# Reshaping a minibinder against RuvC

Our target is RuvC from Alistipes, a crossover junction endodeoxyribonuclease, an enzyme that cuts Holliday junctions in DNA.

The target sequence: MESPGSNSGRLTRSEILALDVATTTGYYSLHGSGAWRFHATRHRRTYLAFYRTLREFVLRHGIRRIVAEDVSFNAHNRDFRKLSELRGIVLLLSEELELLPVEFVNAASLKKFATGDGRADKGRMIAACIDDYRFHPSSHDEADAFLLFHYYVRKYRIR

The starting binder, a helical protein of 79 residues: SKLEEFAKELSELLRGVKTFKDLNKAADDYEDQIYDYLDDNYDDEDDEEYEAATKVNTENSKLLFKVYVEKLMELRAAQ

Computed backbone of the complex, before any changes:
Amino acid sequence: MESPGSNSGRLTRSEILALDVATTTGYYSLHGSGAWRFHATRHRRTYLAFYRTLREFVLRHGIRRIVAEDVSFNAHNRDFRKLSELRGIVLLLSEELELLPVEFVNAASLKKFATGDGRADKGRMIAACIDDYRFHPSSHDEADAFLLFHYYVRKYRIR
Amino acid sequence: SKLEEFAKELSELLRGVKTFKDLNKAADDYEDQIYDYLDDNYDDEDDEEYEAATKVNTENSKLLFKVYVEKLMELRAAQ
């Protein structure tokens, strides 16, 4: 459970950024949503682009809590290593800007929240956005970030 | 281009899909195909060419996602 009052002022919905961290990162906040694409080979400065994009968003919109999906879908492939490195950048940024600690949410918990089934596929997650929230995502990454935002807001009763 | 061929192939495949499982497999297979193609055809010294290719892929992916959602809703309505 989030620790209310650990920072100055009660956390509000407008101060939350939800992230589906990947080389294509889905994001959702009340200030805007979409997907940031950092598709890169080894030297195309993916990490710096990711950091700068995230930092600018956080500062511009007064984000105090980053909520991210804790994804363990491919523990041994090259994508998992890159995802772990990007997660590290999120943690670094959160400490640098003195945000509330990053909240990681289990993928099965998110799926169960969104659909009632912890093993829901991407289509069911997208359908939940449309049917239950009338939210029309532009990508599956945005859909997951949107649901993650609402999972967090509901679970911790954020106003 | 090869990226356009891949996008056309997915679009055609999505027209014939009959199940949610096959819909999601088609989308996943396309993503794998794109990543394999980019890895196979660009290296660290091809920054400008790689960036141009990824911009094409980004636009194709946006259009294909609309097709994916339309098919998703069609399959749901048929249930």

The site has two sides. One is a strand and loop rich in arginine and histidine, from Arg37 to Arg44. The other is a helix, Lys122 to Asp131, with a neighbouring loop around Ser138. Every structure and every shift in binding comes from computation, not experiment.

Each round edits the best binder so far, which we call the reference.

## The basic loop and the helix

We begin with Glu31→Leu in the binder's helix 2 and Asp44→Phe in the loop that follows. Glu31 grazes target His140, and Asp44 forms a salt bridge with target Arg42. Predicted affinity is much lower, and no reliable pose emerges. Greasy side chains may suit these polar surroundings poorly.

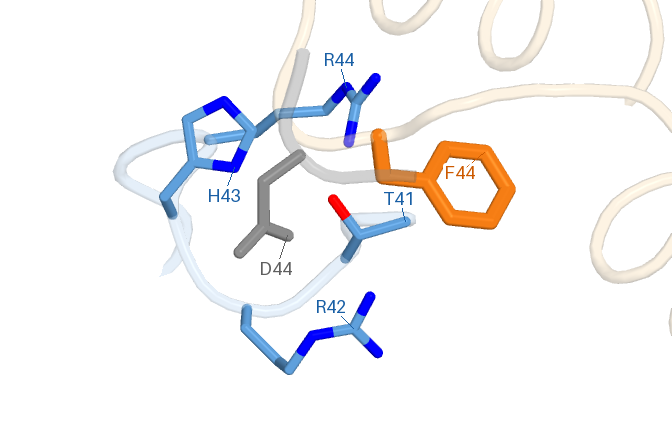
Asp44→Phe, overlaid on the earlier pose near target Arg42 and His43, with the old side chain gray, the new one orange and target residues blue. Each close-up shows one of several predicted models, with close polar atoms joined by dashes; some don't hold up in repeat predictions, and the text doesn't count them.

Round 2 makes Asp47→Leu, Lys62→Ser and Arg76→Thr in helix 3. Asp47 has no steady partner, Lys62 brushes target Arg37, and Arg76 lies against target Ala127 while pairing with Asp131. This is expected to be a far weaker binder, and its placement is uncertain. Losing the Arg76 salt bridge is a plausible cause.

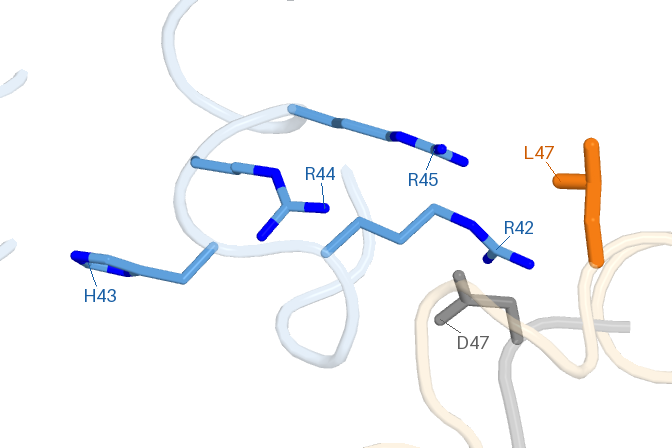
Asp47→Leu beside target Arg42, His43 and Arg44.

Next come Tyr35→Glu and Asp44→Glu. Tyr35 rests on target His39 and hydrogen-bonds to it; Asp44 pairs with target Arg42. The variant is predicted to bind more tightly and becomes the reference. Glu35 finds no lasting partner, while Glu44 lies against target His43. The contacts do not explain the gain, though extra negative charge may suit this basic region.

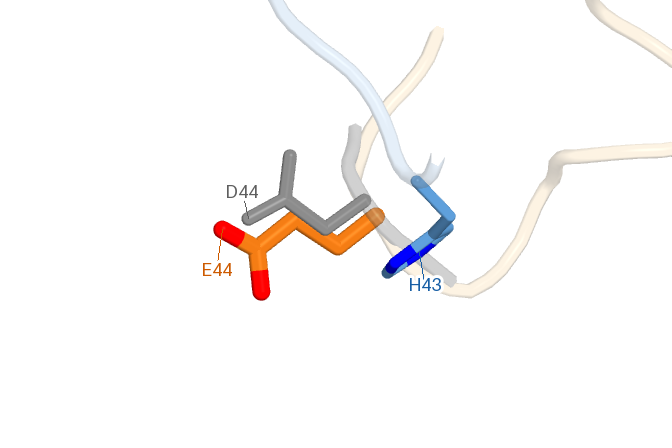
Asp44→Glu at target His43, with the old binder overlaid on the new pose.

## Across the two sides of the site

Round 4 combines Asp47→Tyr, Phe65→His and Tyr68→Arg. Asp47 skims target Arg42 and His43. Phe65 covers target Ile126 and Pro137 to Ser139, and Tyr68 also leans on Ile126. Predicted affinity falls sharply, with no dependable pose. More polar side chains probably cover that isoleucine poorly.

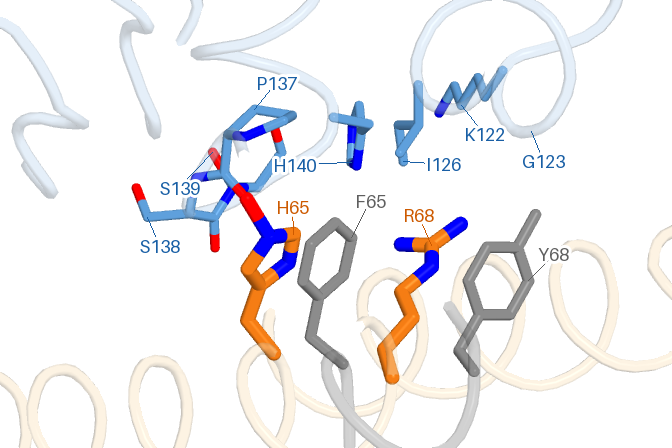
Phe65→His and Tyr68→Arg around target Ile126 and Pro137 to His140.

Now we take Asn57→Asp alone, where the asparagine just reaches target Arg37. Predicted affinity is essentially unchanged, so the reference stays. Asp57 does form a salt bridge with Arg37, and binder Glu31 gains a hydrogen bond to target His140. Perhaps the cost of shedding water offsets these bonds.

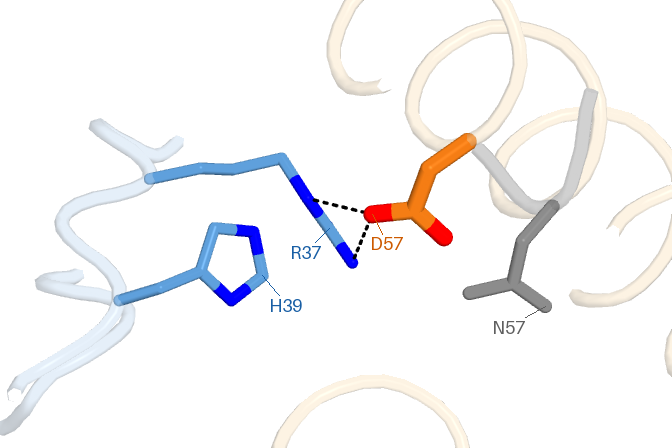
Asn57→Asp near target Arg37 and His39.

Round 6 tries Thr58→Ser and Leu72→Arg. Thr58 now only grazes target Arg37, while Leu72 sits on target Gly123 and Ile126. The pair is predicted to bind more weakly. Ser58 hydrogen-bonds to Arg37 and Arg72 to the Gly123 backbone, but position 72 leaves Ile126, and binder Met73 and Arg76 lose packing on the target helix. The new bonds apparently cannot replace that nonpolar contact.

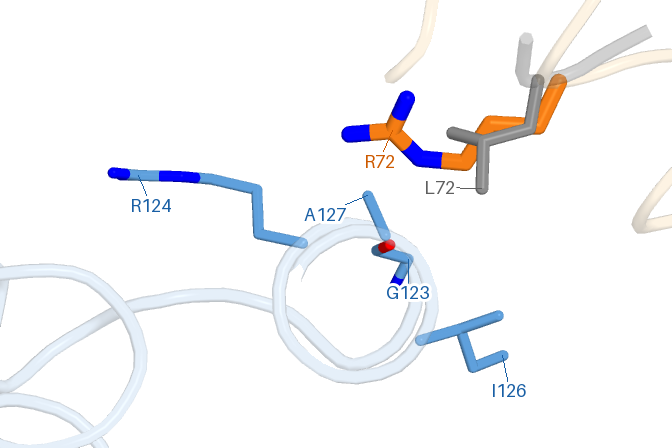
Leu72→Arg beside target Gly123, Ile126 and Ala127.

Then come Glu44→Ala, Phe65→Ser and Val69→Trp. Glu44 touches target His43, Phe65 spans Ile126 and the Ser138 loop, and Val69 brushes Ile126 and Ile130. We expect a much weaker binder, and no convincing pose is found. Serine likely leaves a gap that a nearby tryptophan cannot fill.

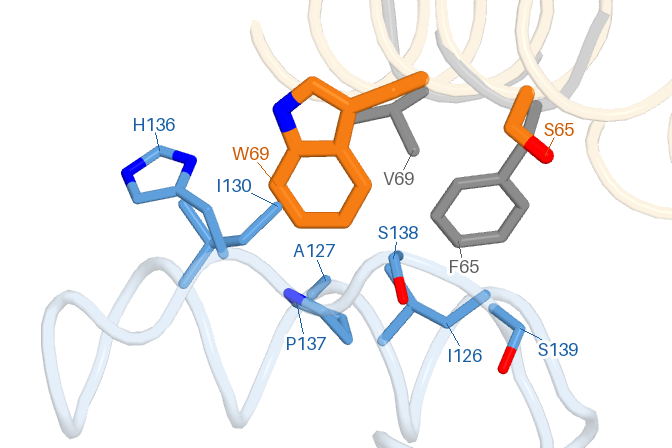
Phe65→Ser and Val69→Trp, overlaid on the earlier pose near target Ile126, Ile130 and Ser138.

## The stretch from Arg37 to Arg44

Round 8 brings Asp39→Phe, Asp47→Glu and Thr58→Asp. Asp39 has a salt bridge to target Arg42; Asp47 lightly touches Arg42 and His43, and Thr58 grazes Arg37. Predicted affinity is higher, and all three edits carry forward. Phe39 lies against Arg42, Glu47 just reaches target Arg44, and Asp58 pairs with Arg37. Arginine welcomes aromatic rings as well as acids, so either could contribute.

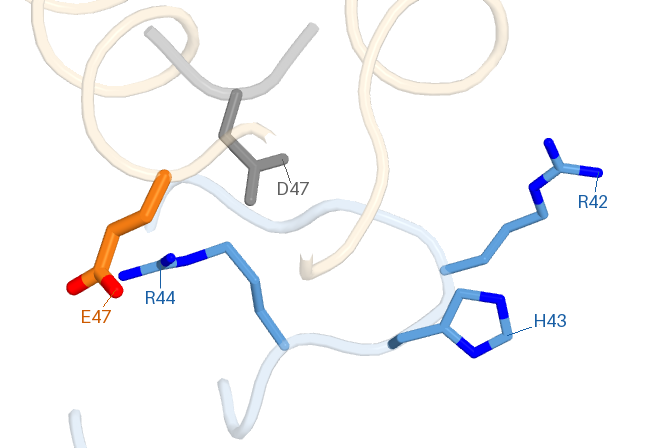
Asp47→Glu near target Arg42, His43 and Arg44.

Tyr50→Ser changes a residue that rests on target His39 and Thr41 and hydrogen-bonds to the His39 backbone. The variant is predicted to bind far more weakly. Ser50 holds no steady contact, and new interactions by binder Asp32 and Tyr68 do not compensate. This lone edit suggests that tyrosine's bulk and reach anchor the loop.

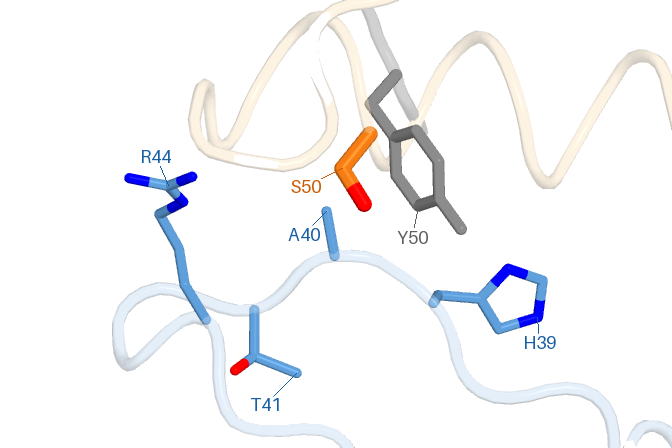
Tyr50→Ser beside target His39, Ala40 and Thr41.

## Around Lys122, Ile126 and Arg37

Round 10 makes Asp28→Trp, Glu35→Asn and Phe65→Gln. Asp28 pairs with target Lys122, Glu35 is free, and Phe65 covers Ile126 and the adjacent loop. Predicted affinity is far lower, with no trustworthy pose. Removing either the charge pair or the ring could be responsible.

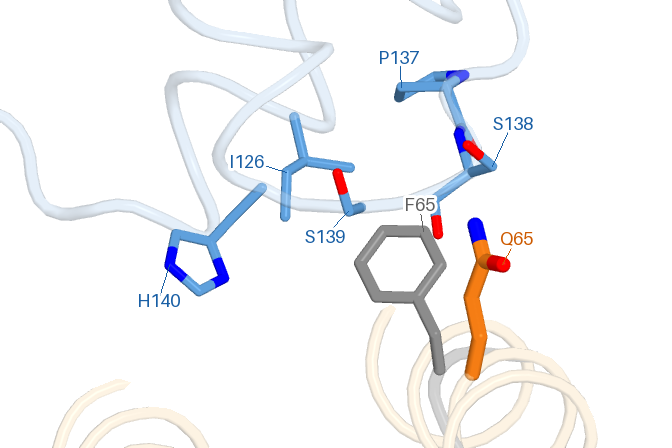
Phe65→Gln, overlaid on the earlier pose near target Ile126 and Pro137 to His140.

We turn to Phe20→Tyr, Asp58→Pro and Ser61→Gly. Phe20 skims target Asp121, Asp58 pairs with target Arg37, and Ser61 brushes that arginine. A much weaker binder is expected, and the pose is unresolved. Besides removing a salt bridge, proline and glycine probably destabilize helix 3.

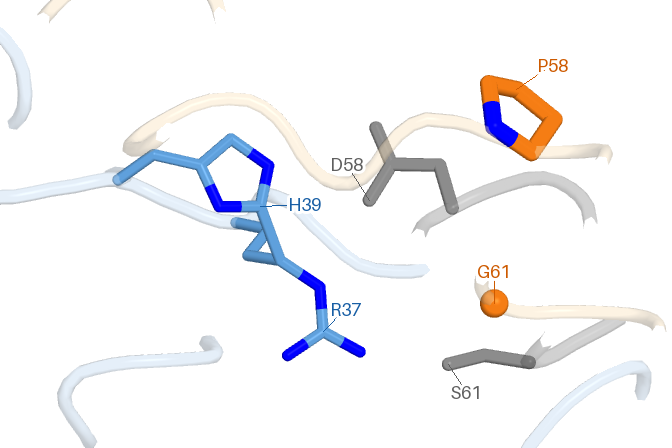
Asp58→Pro and Ser61→Gly, overlaid on the earlier pose near target Arg37 and His39.

Round 12 offers Glu35→Asp, Phe39→Trp and Phe65→Leu. Glu35 has no partner, Phe39 lies on target Arg42, and Phe65 bridges Ile126 and the Ser138 loop. Predicted affinity drops steeply. Asp35 hydrogen-bonds to target His39, and Trp39 shifts to Ala40 and Thr41. Leu65 retains only target Ser138 and Ser139, and binder Leu72 also leaves Ile126, so uncovering that isoleucine may be the cost.

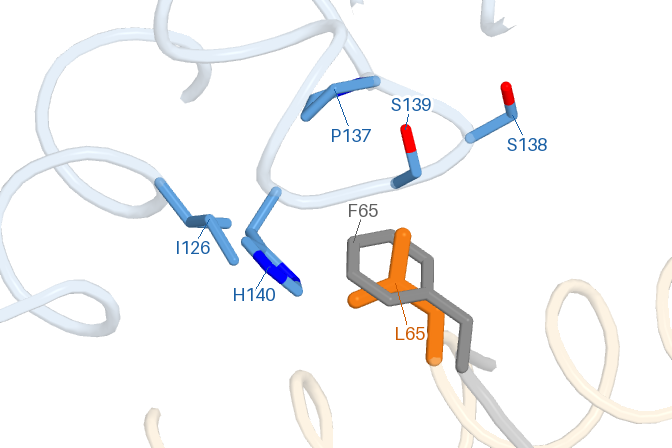
Phe65→Leu near target Ile126 and Pro137 to Ser139.

Consider Phe20→Arg, Phe65→Tyr and Leu72→Ala. Phe20 grazes target Asp121, while Phe65 and Leu72 flank Ile126, the leucine also touching Gly123. This variant is predicted to bind much more weakly. Tyr65 preserves the packing and adds a hydrogen bond to the target Pro137 backbone. Arg20 pairs with Asp121 but approaches target Arg124, and Ala72 scarcely reaches Gly123. Repulsion and lost packing are the likelier causes.

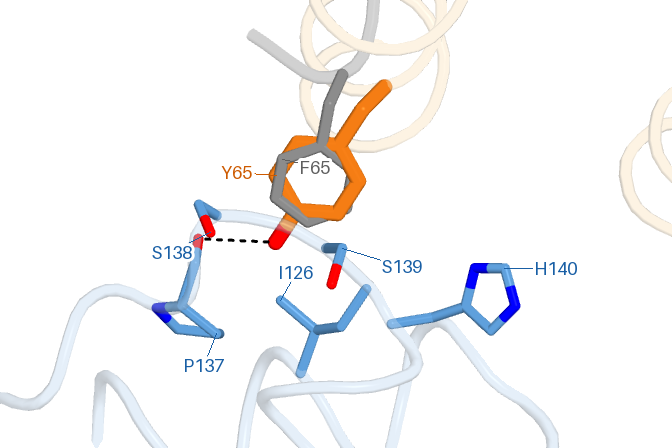
Phe65→Tyr near target Ile126 and Pro137 to Ser139.

## The edges of the site

Round 14 joins Phe20→Tyr, Asp28→Ser and Glu47→Gln. Phe20 and Glu47 lightly touch target Asp121 and Arg44, respectively, and Asp28 pairs with Lys122. Predicted affinity is lower. Gln47 hydrogen-bonds to Arg44, but Tyr20 and Ser28 hold no steady contact, and binder Asn24 slips off Lys122. The missing salt bridge is a reasonable suspect.

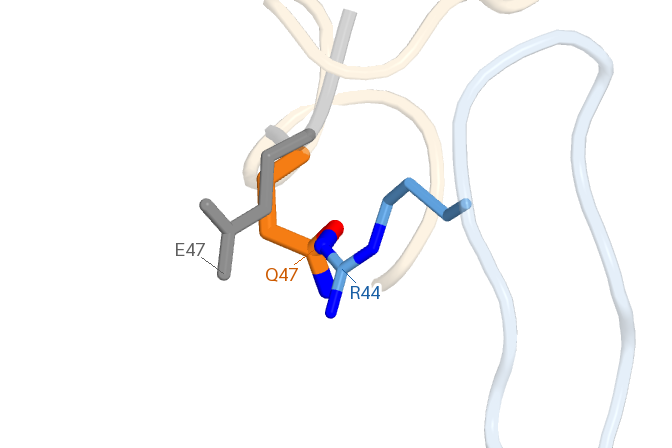
Glu47→Gln beside target Arg44.

Phe20→Leu, Leu38→Gln and Glu47→Leu replace residues that only brush target Asp121, Thr41 and Arg44, respectively. The variant is expected to bind about as well, and we keep the reference. Leu20 and Gln38 are unengaged, and Leu47 grazes target Arg42. Binder Glu45 gains a salt bridge to Arg42, perhaps offsetting contacts lost by binder Tyr50 with His39 and Asn24 with Lys122.

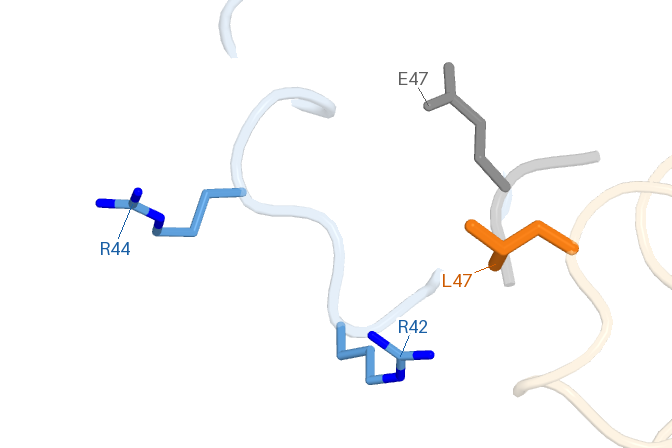
Glu47→Leu near target Arg42 and Arg44.

## Around Asp131

Round 16 is Met73→Tyr, where methionine now makes only glancing contact with target Ile130 and Asp131. Predicted affinity rises, giving a new reference. Tyr73 lies across target Ala127, Ile130 and Asp131 and hydrogen-bonds to the aspartate. A ring tipped with a hydroxyl seems well matched to a nonpolar patch ending in an acid. Binder Phe39 also gains a backbone hydrogen bond to target Arg42, while Tyr50 loses packing on His39.

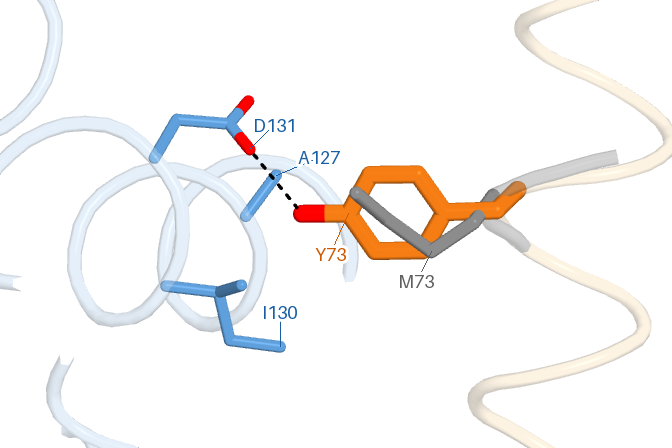
Met73→Tyr beside target Ala127, Ile130 and Asp131.

Next are Glu44→Lys, Glu51→Lys and Tyr73→Asn. Glu44 skims target His43, Glu51 is free, and Tyr73 holds the patch just described. The result is expected to be a far weaker binder. Lys44 makes a backbone hydrogen bond to target Arg44, but Lys51 and Asn73 have no steady partner. Both the missing ring and positive charge near a basic loop may hurt.

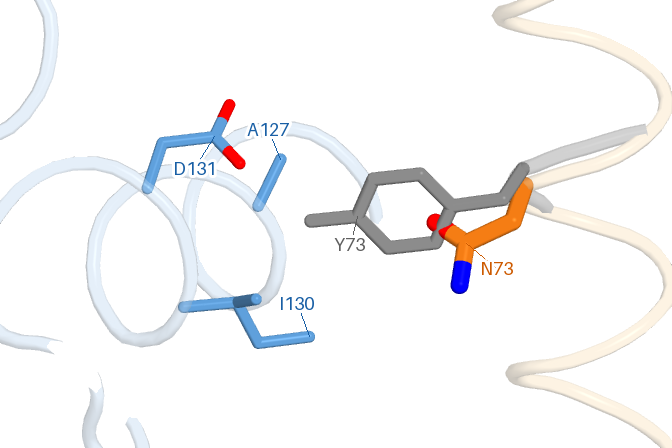
Tyr73→Asn near target Ala127, Ile130 and Asp131.

## Around Arg42 and His39

Asp40→Glu lengthens a side chain paired with target Arg42. Predicted affinity holds steady, and the reference stands. Glu40 keeps the salt bridge, though binder Phe39 loses its backbone bond to Arg42. The flexible arginine apparently accommodates either acid.

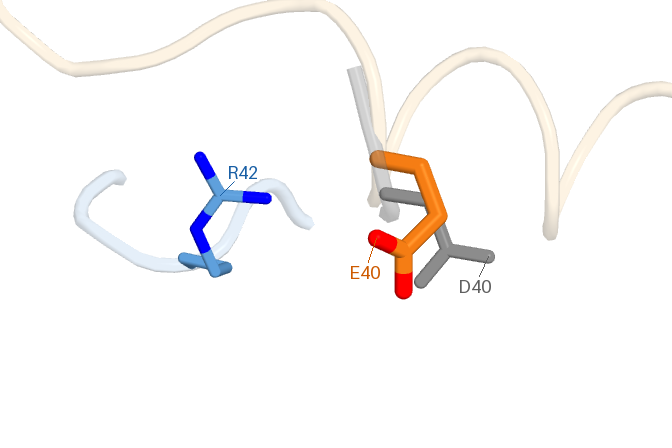
Asp40→Glu beside target Arg42.

Round 19 makes Ile34→Val, Leu38→Phe and Asn57→Asp. Ile34 has no steady contact, Leu38 rests on target His39, and Asn57 brushes Arg37 and His39. The variant is predicted to bind more tightly and takes over as the reference. Val34 grazes His39, Phe38 lies against it, and binder Tyr50 packs there again. Asp57 pairs with Arg37 and hydrogen-bonds to His39. Since Asn57→Asp alone was neutral earlier, the gain may depend on this fuller enclosure of the histidine.

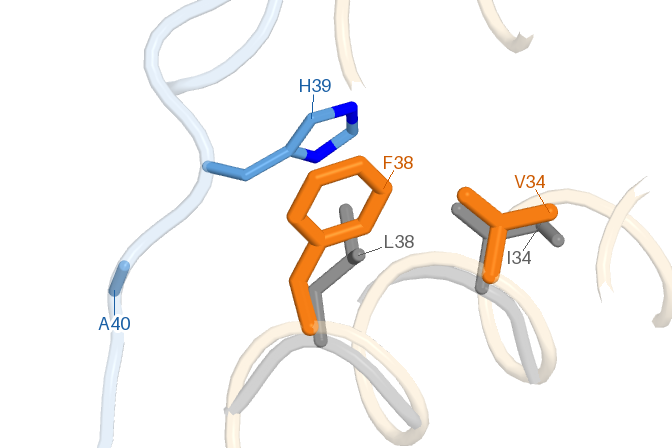
Leu38→Phe and Ile34→Val near target His39 and Ala40.

## What this target wants

That design is the best overall, with a confidently modelled interface and much higher predicted affinity than the start. It carries Ile34→Val, Tyr35→Glu, Leu38→Phe, Asp39→Phe, Asp44→Glu, Asp47→Glu, Asn57→Asp, Thr58→Asp and Met73→Tyr.

Its sequence: SKLEEFAKELSELLRGVKTFKDLNKAADDYEDQVEDYFFDNYDEEDEEEYEAATKVDDENSKLLFKVYVEKLYELRAAQ

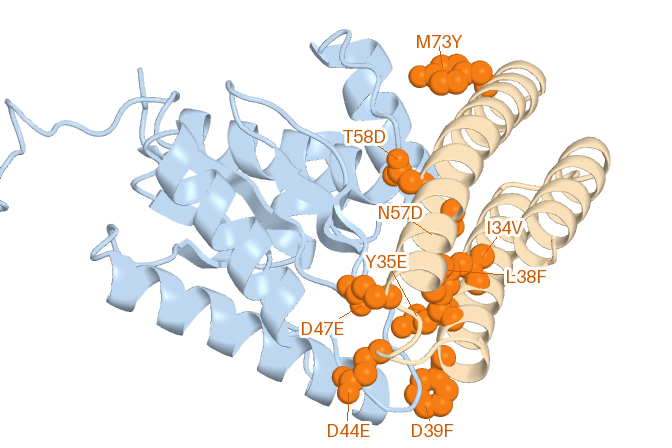
The final complex, with the target pale blue, the binder pale orange and side chains that differ from the start as orange spheres.

Along the target's basic stretch, the predictions favor aromatic rings surrounded by acids. Binder Tyr50 and Phe38 pack on His39, and Phe39 on Arg42. Binder Asp57 and Asp58 face Arg37, and either acid at position 40 meets Arg42.

On the target helix, they favor large side chains over Ile126, supplied by binder Phe65, Tyr68 and Leu72, with Tyr73 reaching Ile130 and Asp131. Charge pairs flank this patch: binder Asp28 with Lys122, and Arg76 with Asp131.

The evidence is cleanest for Tyr50 and Tyr73, each tested by a lone edit; most other preferences are inferred from combinations. The predictions argue against shrinking these anchors, trading nonpolar packing for extra hydrogen bonds, placing lysines near the basic loop, and putting proline or glycine inside helix 3.